# An antibody Fv against an actinomycete polyketide cyclase family protein

One target arginine stood out at this site, held by both an acidic side chain and the backbone of the antibody's CDR-H3 loop. It belonged to a polyketide cyclase/dehydrase/lipid transport protein from Actinomycetes, on a surface built mostly of strands, where charged residues bordered an aromatic patch. All structures and outcomes described here were computed, and none was measured.

Target sequence: MRRHLEVCGPRDAADVWDRYVRPARWAEWSPQIRSVDYAEPELRERTGGVVHGPFGVRARFFVARVSPPQSWLWDVFVAGAAVELSHRVEPVAEGTRTTLTIRGPGPLVLPYVPLARLALRRLVSD

Starting Fv: VH: QVQLVQSGAEVKKPGASVKVSCKASGYTYDLLPIHWVRQAPGQGLEWMGYIIIHLGLAKYNEKFRGKATMTSDTSASTAYMELSSLRSDDTAVYYCAREGDTTNPFAYWGQGTTVTVSS VL: DIVMTQSPSTLSASVGDRVTITCKASQDIDKFLAWYQQKPGKAPKLLISDASRLQSGVPSRFSGSGSGTEFTLTISSLQPDDFATYFCQQYDENPLTFGQGTKLEIK

The predicted pose of the binder on its target:
Amino acid sequence: MRRHLEVCGPRDAADVWDRYVRPARWAEWSPQIRSVDYAEPELRERTGGVVHGPFGVRARFFVARVSPPQSWLWDVFVAGAAVELSHRVEPVAEGTRTTLTIRGPGPLVLPYVPLARLALRRLVSD
Amino acid sequence: QVQLVQSGAEVKKPGASVKVSCKASGYTYDLLPIHWVRQAPGQGLEWMGYIIIHLGLAKYNEKFRGKATMTSDTSASTAYMELSSLRSDDTAVYYCAREGDTTNPFAYWGQGTTVTVSS
Amino acid sequence: DIVMTQSPSTLSASVGDRVTITCKASQDIDKFLAWYQQKPGKAPKLLISDASRLQSGVPSRFSGSGSGTEFTLTISSLQPDDFATYFCQQYDENPLTFGQGTKLEIK
């Protein structure tokens, strides 16, 4: 199953990108993330880590691609399945347009769509 | 230097299973995925998925979920792929491949393992 | 799934010719495209990544161009060693997909 999300907001694109590439700070804007175990201060392709969510949810991830300052792609392993997340950041006249493509099993993707949209709104907000 | 060495050719009957191995050497970076790619005779290439050897985490092309099972042995630096319920159209060369140090495409390839399924 | 369509399927050319192979993606894949060369009985060899980045050890007569949905591989002066099958591959999103191949034959 594949879903595509687009959210625009006033935050500067360079700042949005900075929020994406600092895993230790993901919990500041993503309501589904309690903390992140990641060895480096900045996101780097071909690395991995662990996202800790609510209810003791623990998801390992692999960062497949990082194309600064505009896109990155990662695989998140949860409930015995992989969910692919592809992020893009585009500067626009009054802030940032973000896109997210989510690919994976329907039972994981469909319930996540409204949560991902909320997280993206917070990402691009002042 | 990176080297991927695969197990030898296999001849199987329909309904059997086969397990192909890919030993990775020349690197100590454990998070790089080992990908599996198949090529049927006279055909193009199909991506089957990947496994991260040291984590045992596998991602499948959904077309091959249930047909292929990817596992690993961290101490042997070896990825495995098992194909179940073999059919004649599973006859192919199966490659393992790995990304290059600075690129996402496959810079390193195993020599290929020919699996022939015939009655 | 992103469908990669190559043209032509077979190409006959002489040594010294300029050869162009085209790859079309069913959706915008930015520059996330690779080109491989494969000779009979051998594994594919990576020639070009990111549409235009020539890999180390690949002769400079090979070049790649394009972005979005249309891409080309060009061999500026065909050599005897260049007779092979060529594949494009997208890596913008999973599943990773390959073109059906272009067989380059000596005329």
């Amino acid at each position: 199953m594949r879903r595509h999300l687009e959210v625009c907001g006033p935050r500067d694109a360079a700042d949005v990108w900075d929020r994406y590439v600092r895993p230790a700070r993901w919990a500041e804007w993503s309501p589904q993330i309690r903390s992140v175990d990641y060895a480096e201060p900045e996101l780097r392709e071909r690395t991995g880590g662990v996202v800790h969510g609510p209810f003791g949810v623990r998801a390992r991830f692999f960062v497949a691609r990082v194309s600064p300052p505009q896109s990155w792609l990662w695989d998140v392993f949860v409930a015995g399945a992989a969910v692919e997340l592809s992020h893009r950041v585009e500067p626009v006249a009054e802030g940032t347009r973000t896109t997210l493509t989510i690919r994976g099993p329907g039972p994981l993707v469909l319930p996540y769509v409204p949560l991902a949209r909320l997280a993206l709104r917070r990402l691009v907000s002042d | 230097q990176v080297q991927l060495v695969q197990s030898g050719a296999e001849v199987k009957k329909p309904g059997a299973s086969v397990k192909v191995s890919c030993k990775a050497s020349g690197y100590t970076y454990d998070l790089l995925p080992i990908h599996w790619v198949r090529q049927a005779p006279g055909q193009g290439l199909e991506w089957m998925g990947y496994i991260i050897i040291h984590l045992g985490l596998a991602k499948y092309n959904e077309k091959f979920r249930g047909k292929a099972t990817m596992t690993s042995d961290t101490s042997a630096s070896t990825a495995y792929m098992e194909l179940s319920s073999l059919r004649s159209d599973d006859t192919a060369v199966y490659y393992c491949a790995r990304e290059g140090d600075t690129t996402n495409p496959f810079a390193y390839w195993g020599q290929g393992t020919t699996v022939t399924v015939s009655s | 799934d992103i469908v990669m369509t190559q043209s032509p399927s077979t190409l006959s050319a002489s040594v010294g010719d300029r050869v162009t192979i085209t790859c079309k993606a069913s959706q915008d894949i930015d520059k996330f495209l690779a080109w491989y060369q494969q000779k009979p009985g051998k594994a594919p060899k990576l020639l070009i990544s990111d549409a235009s980045r020539l890999q180390s050890g690949v002769p400079s007569r090979f070049s790649g161009s394009g972005s979005g949905t249309e891409f080309t591989l060009t061999i500026s002066s065909l050599q005897p060693d260049d007779f092979a099958t060529y594949f494009c591959q997208q890596y913008d999103e999973n599943p990773l997909t390959f073109g059906q191949g272009t067989k380059l034959e000596i005329k």

HC and LC mark the binder's heavy and light chains, and residues without a prefix belong to the target. Numbering runs sequentially along each chain.

In the starting design, HC E99 formed a salt bridge with that arginine, R46, which also hydrogen-bonded to the backbone of HC G100, HC D101 and HC T103. CDR-H1 and CDR-H2 covered F62 and F77, HC K59 paired with D75 and E84, and acidic residues in CDR-L3 met R2, R65 and R103. Each candidate was made from the working design, the best up to that point, and compared with it.

## HC P33→Y

Predicted affinity was much lower with HC P33→Y, and the change was dropped. The CDR-H1 proline had rested against F62, whereas the candidate could not be placed reliably on the target. A tyrosine may have been too large for the space, or the loop may have needed proline's rigidity.

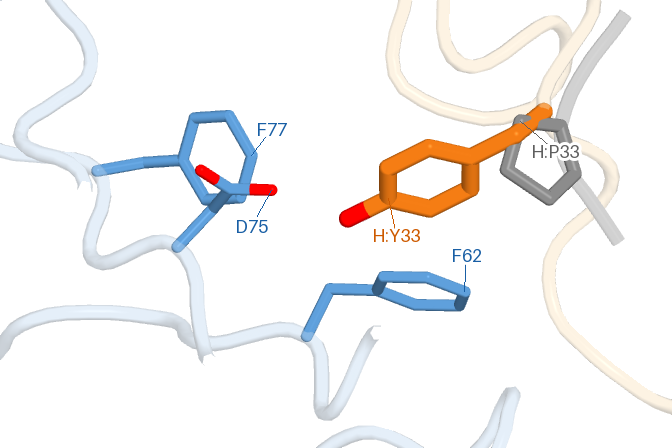
HC P33→Y is shown near F62, D75 and F77, with the old side chain gray, the new one orange and target residues blue. These views use one predicted model apiece and draw its polar contacts as dashes; a bond that most other predictions lack is treated as absent in the text.

## HC D101→W

HC D101→W had a strongly negative predicted effect and was not kept. This CDR-H3 residue had bonded to R46 through its backbone, and with tryptophan no dependable binding arrangement emerged. A side chain can influence even a backbone contact, so added bulk or the loss of negative charge near the arginine could have been responsible.

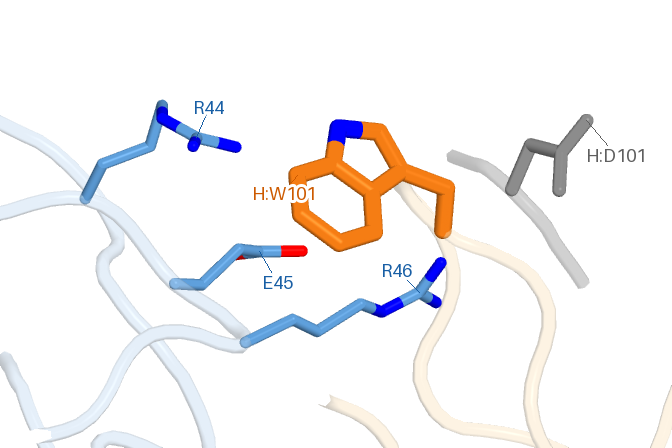
HC D101→W is laid onto the earlier design's pose beside R44, E45 and R46.

## HC L55→D

With HC L55→D in CDR-H2, predicted affinity was far lower, so leucine stayed. It had only grazed R60. Although aspartate could in principle pair with that arginine, the candidate's position on the target became uncertain. So faint an original contact did not explain so large a loss.

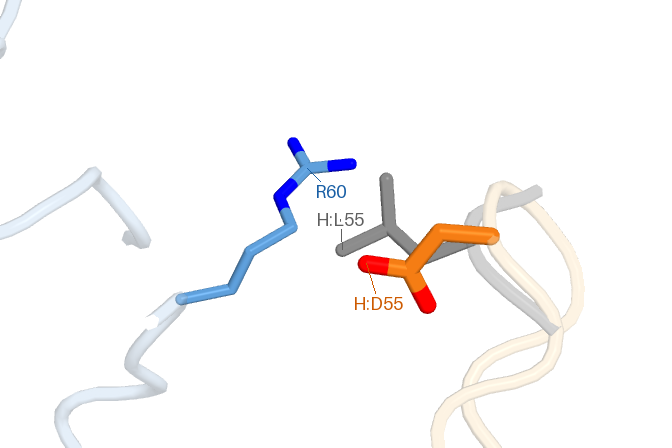
HC L55→D is superimposed on the earlier pose next to R60.

## HC T103→W

The predicted effect of HC T103→W was large and negative, leaving the working design as it was. The threonine's backbone had helped CDR-H3 hold R46, but the candidate yielded no convincing complex. An indole ring probably needed more room than the loop had when closed around the arginine.

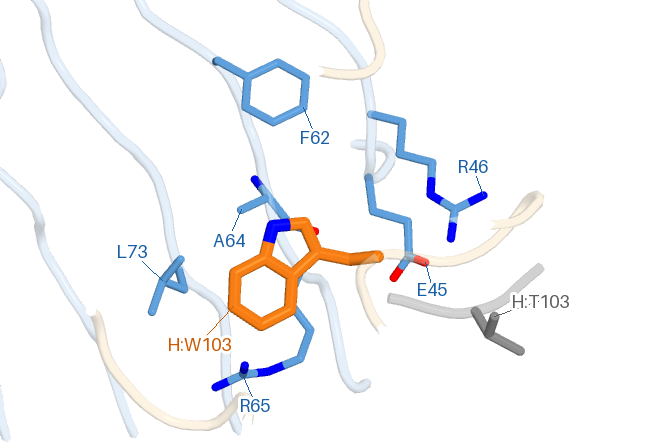
HC T103→W is overlaid on the earlier pose among E45, R46, F62, A64, R65 and L73.

## HC L32→F

HC L32→F gave much lower predicted affinity and was set aside. The CDR-H1 leucine had lain against R46, and with phenylalanine the Fv had no well-defined placement. Both side chains are hydrophobic, which suggested that size and shape mattered here.

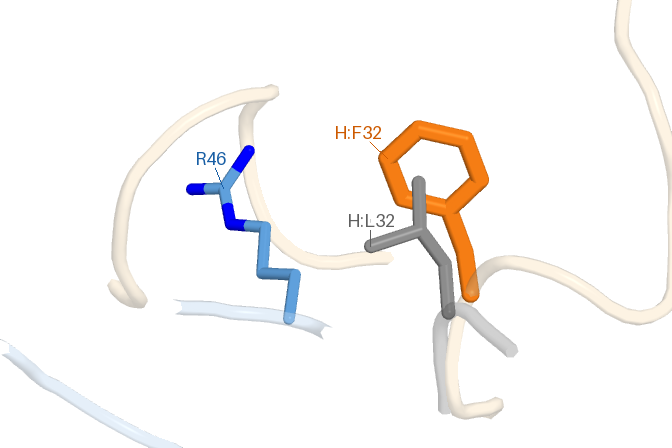
HC L32→F is placed on the earlier pose beside R46.

## HC D101→Y

Predicted affinity was lower for HC D101→Y, and aspartate was retained. The backbone hydrogen bond from CDR-H3 to R46 survived, so that contact did not account for the decline. Tyrosine and tryptophan both added bulk and removed an acid near an arginine-rich surface, and either feature might have contributed to their losses.

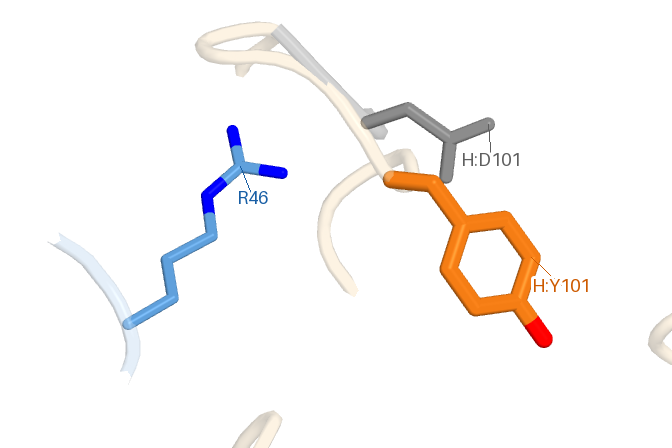
HC D101→Y is shown with R46.

## HC N104→H

HC N104→H had a strongly positive predicted effect, and this candidate became the working design. The CDR-H3 asparagine had only brushed E45, R46, A64 and R65. Histidine formed a hydrogen bond with E45 and leaned against R65. Its ring offers both polar nitrogens and a flat face, which plausibly suited a position between a carboxylate and an arginine.

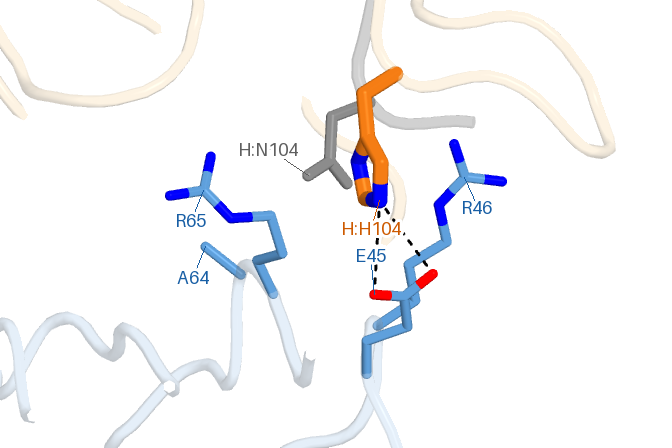
HC N104→H is shown among E45, R46, A64 and R65.

## HC H54→E + HC P105→A

Together, HC H54→E + HC P105→A gave higher predicted affinity, and both were carried forward. Neither position, in CDR-H2 and CDR-H3 respectively, touched the target consistently before or after. The gains appeared in CDR-H1, where HC D30 formed a salt bridge with R44 and settled against R46, and HC L31 made a main-chain hydrogen bond with the backbone of R46. This suggested an indirect adjustment of the loops, for which neither change could be credited alone.

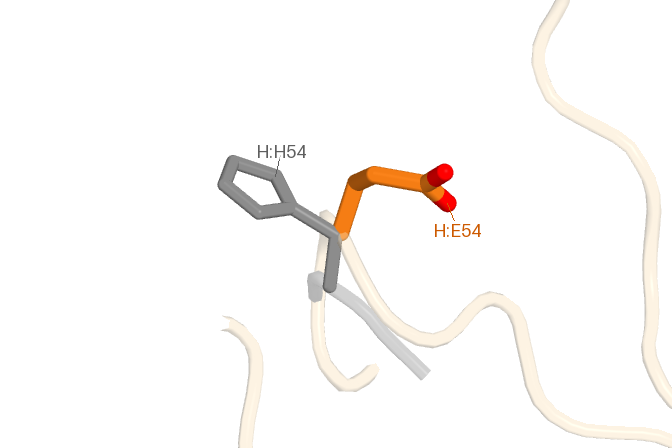
HC H54→E is shown with no target residue close enough to be drawn.

## HC Y50→R + LC E93→T

Predicted affinity was far lower after HC Y50→R + LC E93→T, and neither was kept. In CDR-H2, tyrosine had hydrogen-bonded to D75 and lain against F77, while arginine offered only a salt bridge to D75. In CDR-L3, threonine gave up the glutamate's salt bridges to R2 and R103 and scarcely reached the latter.

Elsewhere, HC L31 traded its backbone bond to R46 for packing, HC D30 lost its contact with R46, and HC K59 came away from A82. Lost aromatic packing and lost charge pairing were both possible causes, which this candidate could not separate.

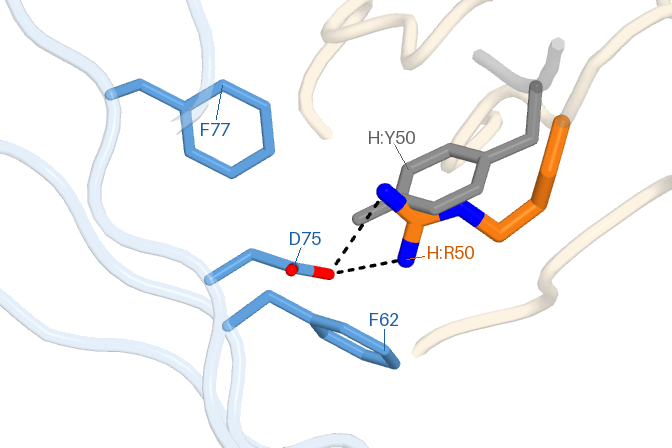
HC Y50→R is shown with F62, D75 and F77.

## HC L57→F + LC F32→P

The pair HC L57→F + LC F32→P had a negative predicted effect and was discarded. The new CDR-H2 phenylalanine touched R60 and F77 as leucine had, but proline in CDR-L1 lost the old ring's contact with R65. HC I52 replaced HC Y50 against F77, and HC H104 picked up packing with R65. Removing an aromatic face from that arginine may have been costly, though the rearrangement at F77 could also have mattered.

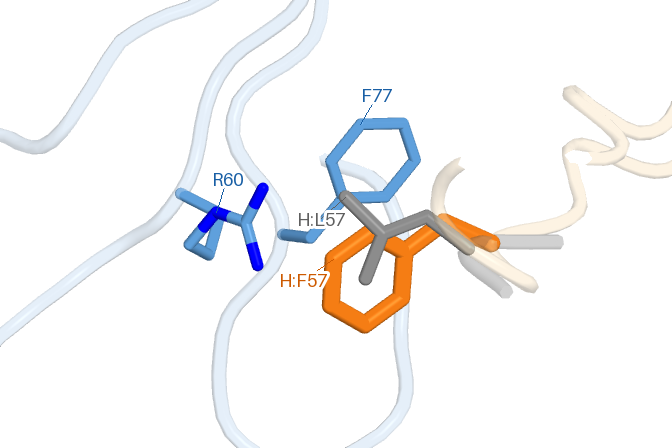
HC L57→F is shown beside R60 and F77.

## HC L31→E

HC L31→E lowered predicted affinity, so the working design kept leucine. That CDR-H1 residue had covered T47 and F62 while bonding to the backbone of R46. Glutamate made only glancing contact with R46 and F62, and neighboring HC D30 lost its hold on R44 and R46. Despite the nearby arginines, this position appeared to need nonpolar packing to seat the loop.

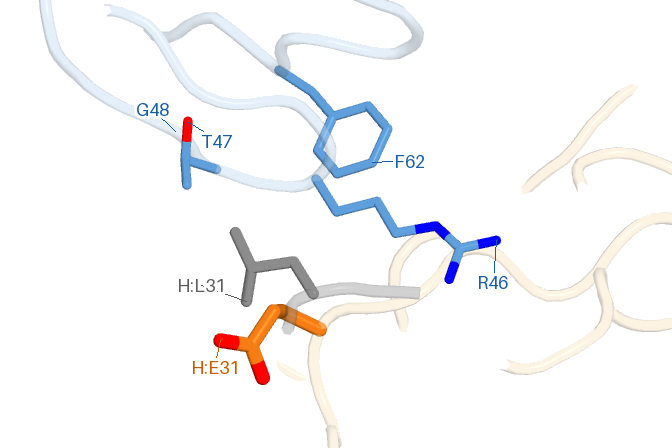
HC L31→E is shown near R46, T47, G48 and F62.

## HC T103→N + LC E93→A

Predicted affinity was essentially unchanged by HC T103→N + LC E93→A, and the pair was not adopted. Asparagine preserved the CDR-H3 backbone bond to R46, consistent with room for a small polar residue but not for tryptophan. Alanine in CDR-L3 lost the salt bridges to R2 and R103. Unless the changes offset each other, those bridges contributed little, which would make HC Y50→R the likelier cause of the loss when it was paired with LC E93→T.

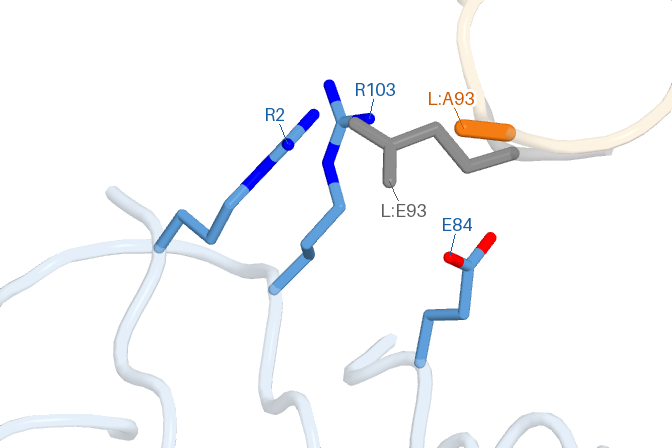
LC E93→A is shown with R2, E84 and R103.

## HC Y50→E

For HC Y50→E, the predicted effect was strongly negative, and tyrosine remained. Its contacts from CDR-H2 to D75 and F77 gave way to a complex too uncertain to interpret. Glutamate would have brought like charge near D75. Since the arginine candidate had also fared poorly, the site seemed to prefer a ring for F77 combined with a hydroxyl for D75.

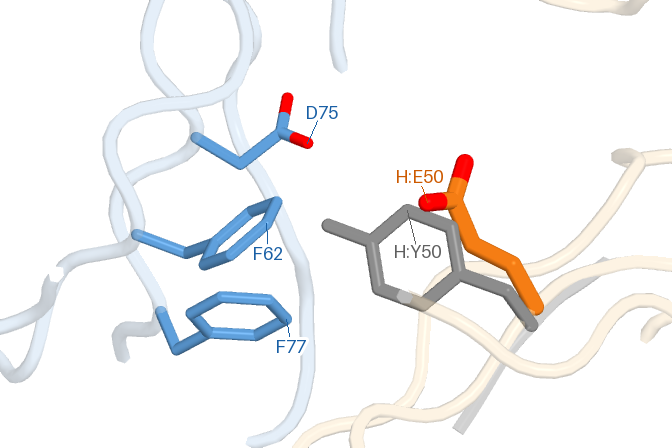
HC Y50→E is laid onto the earlier pose beside F62, D75 and F77.

## LC N94→G

Predicted affinity was higher with LC N94→G, which joined the working design. The CDR-L3 asparagine had touched and hydrogen-bonded to E84 while its backbone bonded to R103. Glycine engaged both through its backbone. In addition, framework residue LC D1 gained a salt bridge to R103, and R65 regained packing from HC H104 and a backbone bond from LC D92. Glycine's small size and flexibility may have let the loop sit more closely.

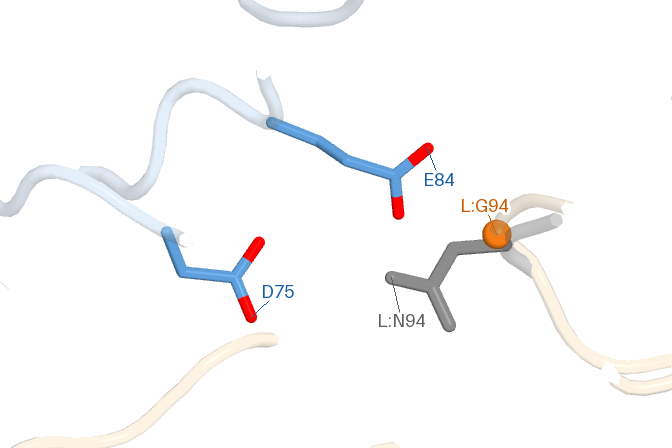
LC N94→G is shown near D75 and E84.

## HC H54→E + HC N104→H + HC P105→A + LC N94→G

The best design overall combined these four changes. Its predicted affinity was much higher than that of the starting Fv, and its interface was modelled with confidence.

Final Fv: VH: QVQLVQSGAEVKKPGASVKVSCKASGYTYDLLPIHWVRQAPGQGLEWMGYIIIELGLAKYNEKFRGKATMTSDTSASTAYMELSSLRSDDTAVYYCAREGDTTHAFAYWGQGTTVTVSS VL: DIVMTQSPSTLSASVGDRVTITCKASQDIDKFLAWYQQKPGKAPKLLISDASRLQSGVPSRFSGSGSGTEFTLTISSLQPDDFATYFCQQYDEGPLTFGQGTKLEIK

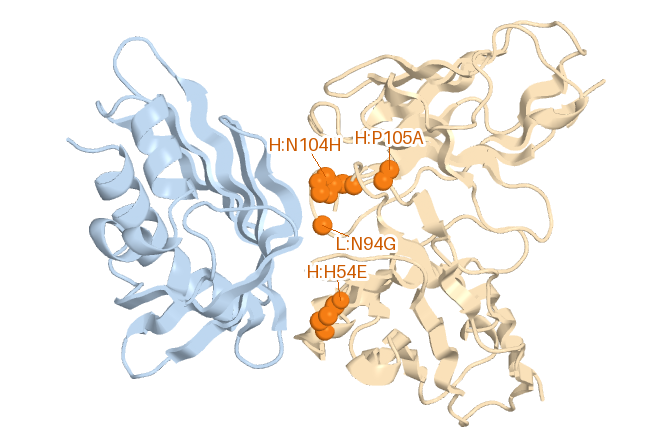
The whole final complex is shown with the target pale blue, the binder pale orange and the side chains that differ from the start as orange spheres.

## What the predictions favored

Around R46, the predictions favored a CDR-H3 that combined backbone hydrogen bonds with the salt bridge from HC E99, keeping aspartate at HC 101 and a small polar residue at HC 103. Histidine at HC 104 suited E45 and R65.

Across T47, F62, F77 and the flank of R46, they favored the nonpolar fit of HC L31, HC L32 and HC P33, with tyrosine at HC 50 also reaching D75 and leucine at HC 55 beside R60. HC I52 and HC L57 added packing, while HC D30, HC K59 and LC D92 supplied complementary charges, though none of these was tested alone. On the light chain, glycine was preferred at LC 94, an aromatic ring at LC 32 possibly helped, and the acid at LC 93 seemed dispensable. HC E54 and HC A105 were supported only as a pair.

The predictions argued against large aromatics at HC 32, HC 33, HC 101 and HC 103, and against acids at HC 31, HC 50 and HC 55. A nearby target arginine was not enough reason to exchange a hydrophobic side chain for a negative charge.